Researcher: The target is an SCP2 domain-containing protein from Thermodesulfobacteriota.

Target sequence: MKDILHTNFINETHVQNIAKKWLDSMGPEGAEGFLLLLLKLMDVVFTLNIWSFRDNIKGFNGRYVFHSKDDSIIASASFKNGKMKVYDRIIDKPNVTITFRDDKALTNYLLSPKPDILGSILRQDVTVNGNLCYLYKFAYMAKRLQLLATGQI

Starting minibinder: ARRRRRRRRRRRRRRRFARSMLPFFIELLRELQKALKRAEEENEEEARRIKRAIFVAKLIIIVLIDIIFE

A model of the two together, with the target as the first chain:
Amino acid sequence: MKDILHTNFINETHVQNIAKKWLDSMGPEGAEGFLLLLLKLMDVVFTLNIWSFRDNIKGFNGRYVFHSKDDSIIASASFKNGKMKVYDRIIDKPNVTITFRDDKALTNYLLSPKPDILGSILRQDVTVNGNLCYLYKFAYMAKRLQLLATGQI
Amino acid sequence: ARRRRRRRRRRRRRRRFARSMLPFFIELLRELQKALKRAEEENEEEARRIKRAIFVAKLIIIVLIDIIFE
């Protein structure tokens, strides 16, 4: 792992493959932890206004539930008054609920070099209930964060 | 009571995950700092990318610490 990161630490695809193998070995516990880590990282970026990221949620209100079918993975996020909040439980009145088939479906999507939410829905890896526009807003913010964190923009 | 017990177990799982991940990112940060010293003399573009990676690694470490002590 260290040698791979040394020679290819800028190579997003290689790092993603290693991370996928690591998370797969931890099962649903690893998938949930990774999802919450990513959400909390996004929250820190908003809170400190890194890369002017607060501009993405100015005037935006949204409530999101992410979970697996068997509830082995649960996370929620809310956006209100220019602030993000992350929860380790299902929150009420979500604008959109994203249900992953299982932990593998979640890690495959999150670690994909080209995340394809429509393809995931068609493959039945992901079920979306509610307003799909909220999902696209979140996906846009997540993609921008990924590009900024890897120095691609 | 059932709900509180489920939340406590979930919180323990998150802490266990964060504790397992923290040493990896600390070591990654050390390796990135070594790589930066080598790159600063030879390749400005590589040095900039390594600096960005160091910044992100520090944010991840902060989040992992927050999860552990939550």
């Amino acid at each position: 792992m260290k040698d791979i990161l040394h020679t290819n630490f800028i190579n997003e695809t290689h790092v993603q493959n290693i991370a996928k193998k690591w998370l797969d070995s931890m099962g649903p516990e690893g998938a949930e932890g990774f999802l919450l880590l990513l959400l909390k990282l996004m929250d820190v970026v908003f809170t400190l206004n890194i890369w002017s990221f607060r501009d993405n949620i100015k005037g935006f209100n949204g409530r999101y539930v992410f979970h697996s079918k068997d509830d082995s993975i649960i996370a929620s996020a809310s956006f209100k008054n220019g602030k993000m909040k992350v929860y380790d439980r299902i929150i009420d009145k979500p604008n959109v609920t994203i249900t992953f088939r299982d932990d593998k479906a979640l890690t495959n999507y999150l670690l994909s070099p080209k995340p394809d939410i429509l393809g995931s829905i068609l493959r039945q890896d992901v079920t979306v209930n509610g307003n799909l526009c909220y999902l696209y807003k979140f996906a846009y913010m997540a993609k921008r964060l990924q590009l900024l964190a890897t120095g691609q923009i | 009571a059932r709900r509180r017990r489920r939340r406590r177990r979930r919180r323990r799982r998150r802490r266990r995950f964060a504790r397992s991940m923290l040493p990896f990112f600390i070591e990654l940060l050390r390796e990135l700092q070594k790589a930066l010293k080598r790159a600063e003399e030879e390749n400005e573009e590589e040095a900039r990318r390594i600096k960005r990676a160091i910044f992100v690694a520090k944010l991840i470490i902060i989040v992992l610490i927050d999860i552990i002590f939550e």

Modeller: All structures and outcomes here are computed predictions, not laboratory measurements.

Researcher: The first candidate is R2P/S20G/E46L. Binder Arg2 and Glu46 have no stable contacts, while Ser20 grazes target Trp22 and Met26. Does predicted binding improve?

Modeller: Yes, and this becomes the current lead. Pro2 makes no lasting contact, Gly20 brushes target Trp22, and Leu46 brushes target Thr7. Binder Phe17 gains target Leu37, so a smaller residue 20 may let the first helix settle closer, but no single mutation can be credited.

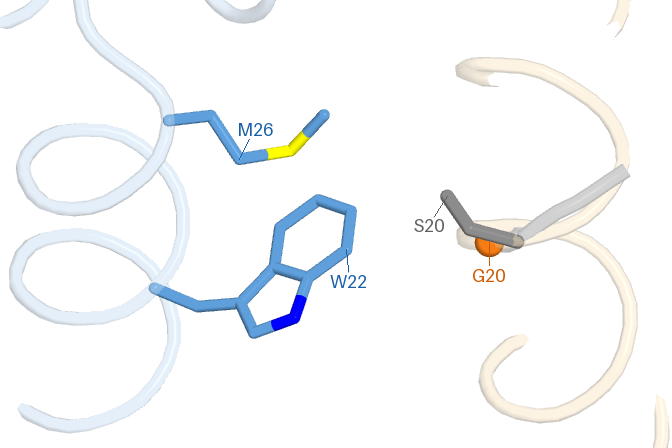
S20G beside target Trp22 and Met26, with the old side chain gray, the new orange and target residues blue. In every panel, a dashed line is a polar contact in that particular model; only those that persist from model to model count as bonds in the text.

Researcher: Binder Arg52, in the second helix, lies against target Trp51, Leu148, Ala149 and Gly151 and hydrogen-bonds to the Leu148 backbone. Is binding better or worse after R52L?

Modeller: Far worse, the prediction says. Leucine keeps only target Ala149, probably because it lacks arginine's reach and hydrogen-bonding tip.

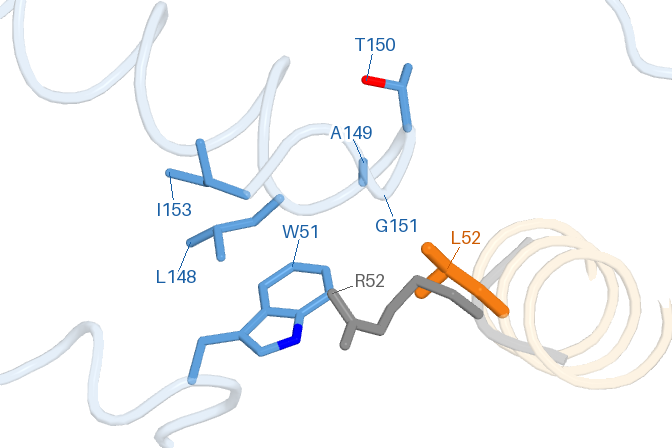
R52L with target Trp51, Leu148, Ala149 and Gly151.

Researcher: In that helix, Leu59 touches target Leu41 and Ile50, Ile60 touches Leu37 and Leu41, and Leu64 touches Leu37. Would L59F/I60F/L64E raise or lower binding?

Modeller: Lower it sharply, most likely. No reliable bound arrangement emerges. The rings may crowd this hydrophobic patch, or glutamate may be poorly tolerated beside it.

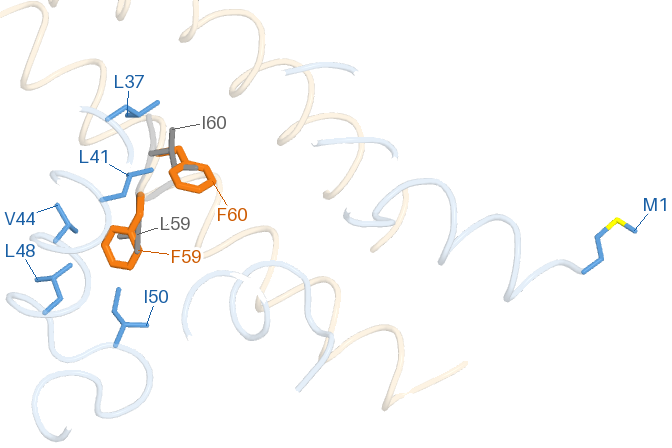
L59F and I60F near target Leu37, Leu41 and Ile50.

Researcher: Explain what R52T does, replacing the arginine that bonds to target Leu148.

Modeller: It greatly impairs predicted binding. Threonine reaches only target Ala149. Although polar, it seems too short to supply the backbone bond.

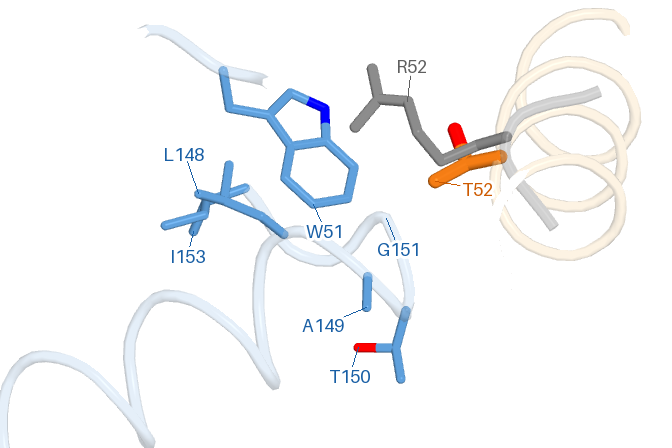
R52T with target Trp51, Leu148, Ala149 and Gly151.

Researcher: F17M/R52E changes that arginine along with first-helix Phe17, which nestles among target Trp22, Leu23, Met26, Gly30, Gly33, Phe34 and Leu37. Does it improve on the current lead?

Modeller: No, predicted binding declines steeply, and the binder's placement becomes uncertain. Methionine may fill the ring's site poorly, but losing Arg52 is already costly alone, so Phe17's share is unknown.

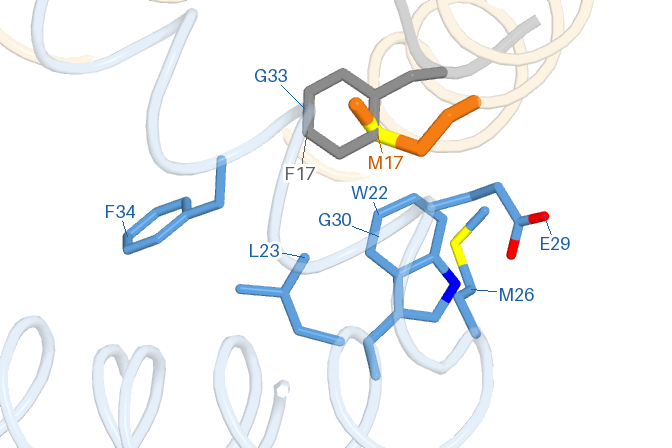
F17M among target Trp22, Met26, Gly30, Gly33 and Phe34.

Researcher: Binder Leu32 grazes target Ile4, Leu59 rests on Leu41 and Ile50, and the terminal Glu70 grazes Lys40. Better or worse after L32P/L59A/E70L?

Modeller: Much worse, apparently, with no trustworthy complex predicted. Proline could disrupt the first helix and alanine could leave a cavity, though their effects cannot be separated.

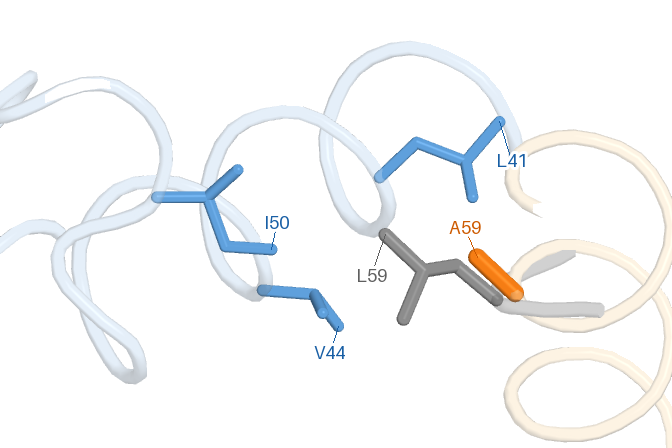
L59A near target Leu41, Val44 and Ile50.

Researcher: Would R52M, again replacing the arginine between target Trp51 and Leu148, be expected to raise or lower binding?

Modeller: Lower it, by a wide margin. Methionine keeps target Trp51 but loses the rest. Leucine, threonine and methionine all forfeit the backbone bond, suggesting that this position needs both length and a hydrogen-bond donor.

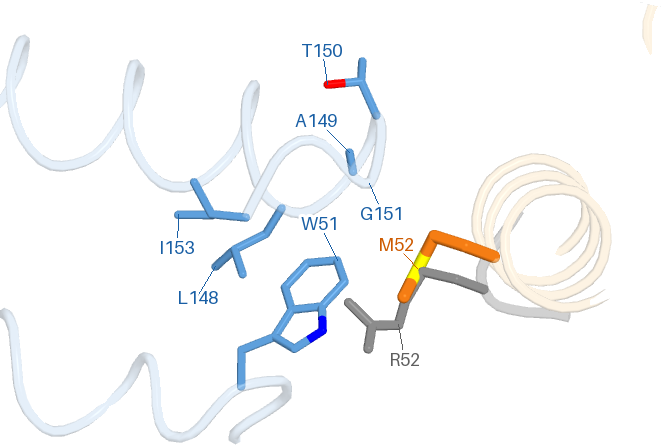
R52M with target Trp51, Leu148, Ala149 and Gly151.

Researcher: Arg14, in the binder's first helix, touches target Leu36 and forms a salt bridge with Asp88. What does R14L do?

Modeller: It enhances predicted binding and joins the current lead. Leucine keeps target Leu36, and binder Phe24 gains target Ala19. Exposed salt bridges often contribute little, so a hydrophobic partner for Leu36 may be worth more.

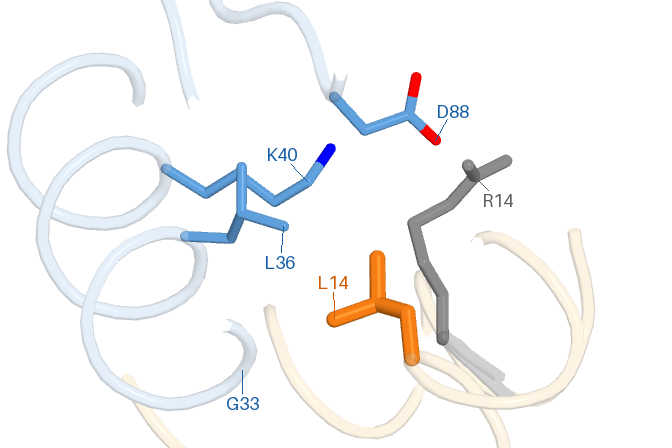
R14L near target Leu36 and Asp88.

Researcher: In the second helix, Ala53 skims target Met1 and Ala149, while Val63 meets Leu37 and Lys40. Does A53M/V63I improve binding?

Modeller: Yes, in the prediction, and both mutations are carried forward. Met53 reaches target Thr150, and Ile63 adds target Leu41 and Val44. Binder Leu59 trades target Ile50 for Val44. The larger side chains plausibly fill spare room, though either could account for the gain.

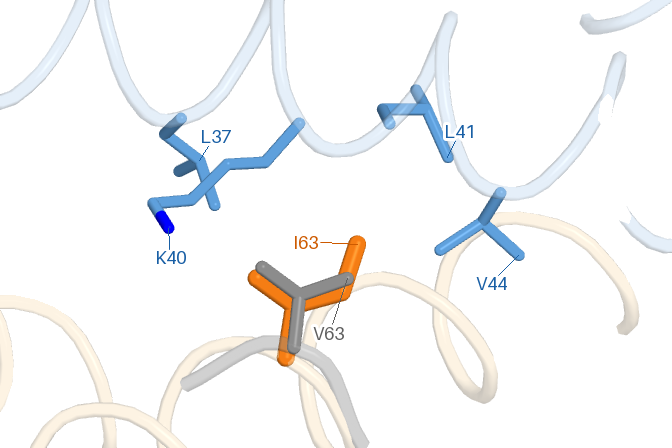
V63I with target Leu37, Lys40, Leu41 and Val44.

Researcher: First-helix Phe24 covers target Ile18, Ala19 and Trp22. Better or worse after F24L?

Modeller: Neither; predicted binding is similar, so Phe24 stays. Leucine retains only target Trp22, hinting that the other contacts add little.

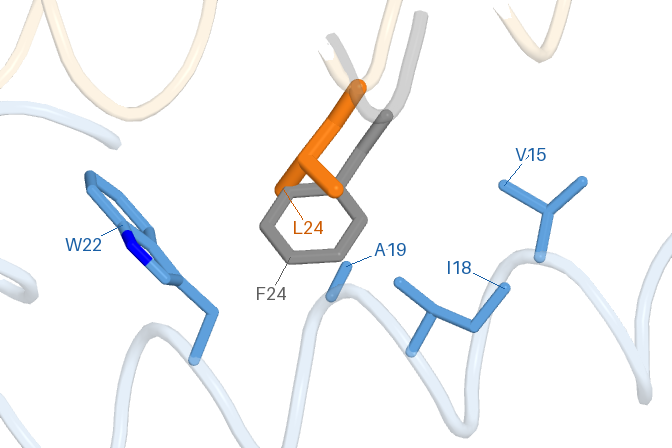
F24L near target Ile18, Ala19 and Trp22.

Researcher: Binder Arg13 lies against target Glu29, forms a salt bridge with Glu32 and hydrogen-bonds to the Ser72 backbone. Binder Leu32 now has no stable contact. Would R13F/L32V raise or lower binding?

Modeller: Lower it greatly, the prediction indicates. Phe13 keeps only target Glu29, Val32 contacts nothing steadily, and binder Arg16 loses its bridge to Glu29. Removing a positive charge from this acidic patch is the likelier cause, although valine could also weaken the helix.

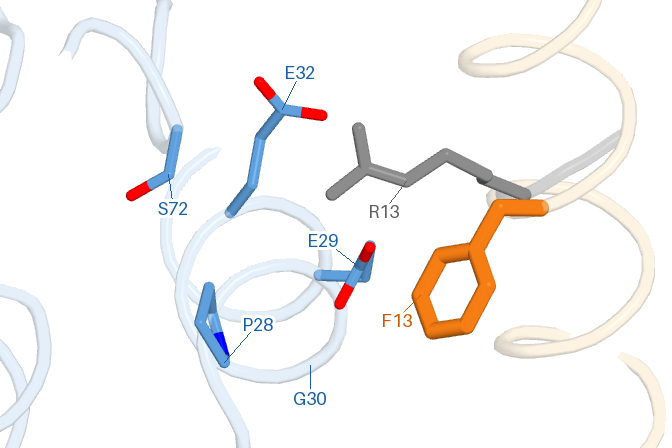
R13F near target Glu29, Glu32 and Ser72.

Researcher: Explain the effect of L28M, where the first-helix leucine touches target Glu12.

Modeller: It leaves predicted binding about unchanged and is not kept. Methionine contacts target Phe9 instead, perhaps an even exchange.

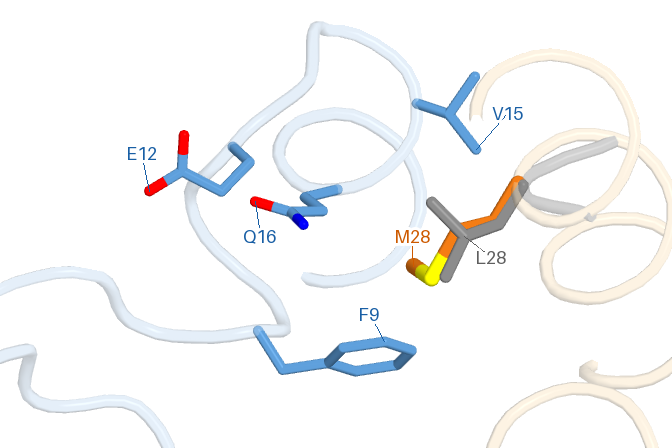
L28M near target Phe9 and Glu12.

Researcher: Does F24I, replacing the ring against target Ile18, Ala19 and Trp22, improve on the current lead?

Modeller: No, predicted binding is on a par, and Phe24 remains. Isoleucine preserves those contacts. Together with leucine, it suggests that this site does not require an aromatic ring.

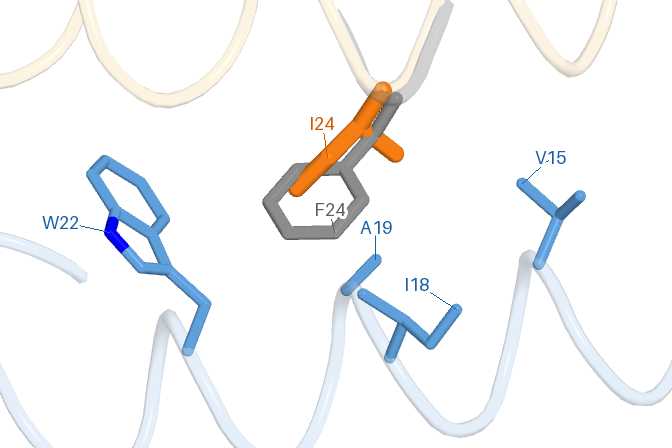
F24I near target Ile18, Ala19 and Trp22.

Researcher: Second-helix Arg49 rests against target Gly151. Better or worse after R49M?

Modeller: Neither, it should be similar, so the current lead stands. Methionine keeps that contact, and binder Arg52 gains a bond to the target's Ile153 backbone. The charge at 49 appears dispensable.

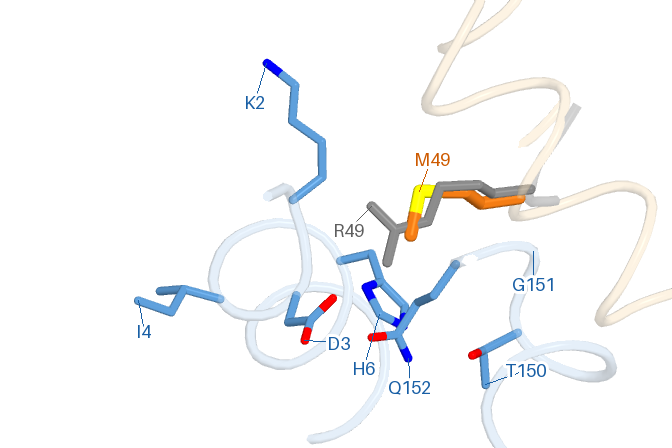
R49M near target Thr150, Gly151 and Gln152.

Researcher: Binder Leu14 touches target Leu36, Arg49 touches Gly151, and Val56 touches Leu41 and Ala149. Would L14I/R49Y/V56D raise or lower binding?

Modeller: Lower it substantially, most likely; the binder finds no convincing position. I suspect Asp56, which would put a charge against hydrophobic residues, but the other mutations may contribute.

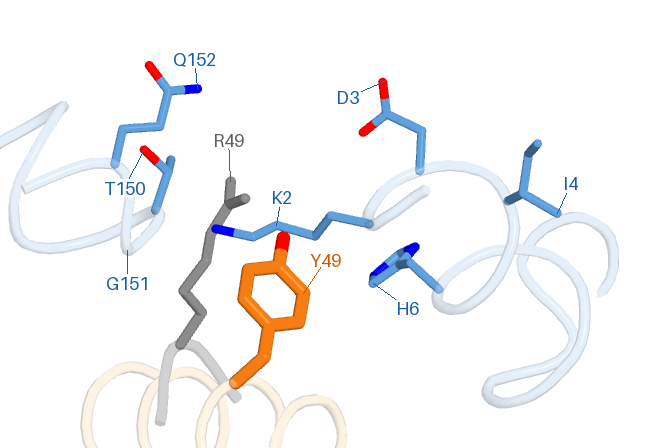
R49Y near target Thr150, Gly151 and Gln152.

Researcher: First-helix Glu31 only brushes target Asn11. What does E31R do?

Modeller: It leaves predicted binding essentially unchanged and is not adopted. Arginine leans on target Val15, and binder Leu46 gains target Leu5, with no evident benefit. This peripheral position seems to tolerate either charge.

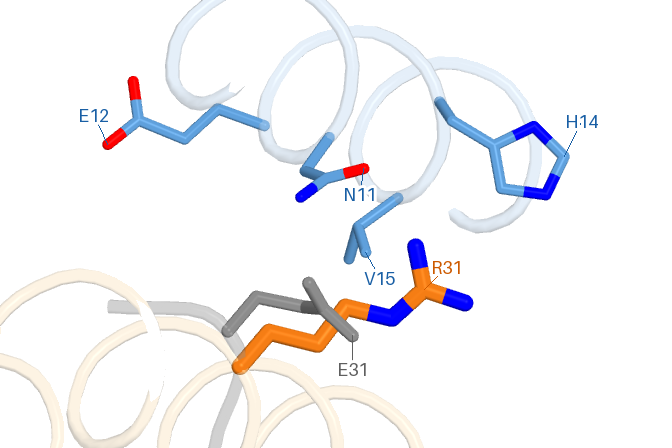
E31R near target Asn11 and Val15.

Researcher: Which design is best overall?

Modeller: The one carrying R2P/R14L/S20G/E46L/A53M/V63I. It has a confidently modelled interface and is predicted to bind far better than the starting design.

Final sequence: APRRRRRRRRRRRLRRFARGMLPFFIELLRELQKALKRAEEENEELARRIKRMIFVAKLIIIILIDIIFE

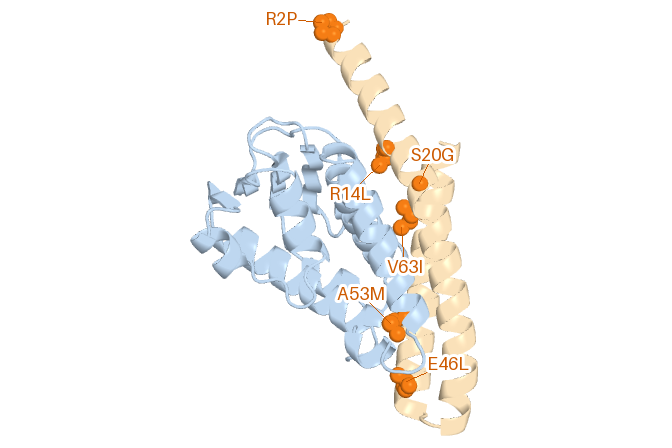
The final complex, with the target pale blue, the binder pale orange and side chains that differ from the start as orange spheres.

Researcher: What does this target want from a binder?

Modeller: The predictions favor a hydrophobic face flanked by well-placed arginines. The clearest requirement is binder Arg52, which reaches target Trp51 and the Leu148 backbone. Binder Arg10, Arg13 and Arg16 pair with the target's acidic Glu29 and Glu32, while position 14 does better with leucine against target Leu36.

In the modelled core, binder Phe17 sits between target Trp22 and Leu37, and Phe55 meets target Ile50 and Trp51. Aliphatic side chains at 56, 59, 60, 63 and 64 cover the target's Leu37, Leu41 and Val44 patch. Modest enlargement at 53 and 63 is favored as a pair, while 24, 28, 31 and 49 tolerate the substitutions tried.

Above all, the predictions argue against replacing Arg52. Less certainly, since the evidence comes from combined mutations, they disfavor losing Arg13 or Phe17, placing proline within a helix, and putting acidic residues, bulky rings or cavities on the aliphatic face.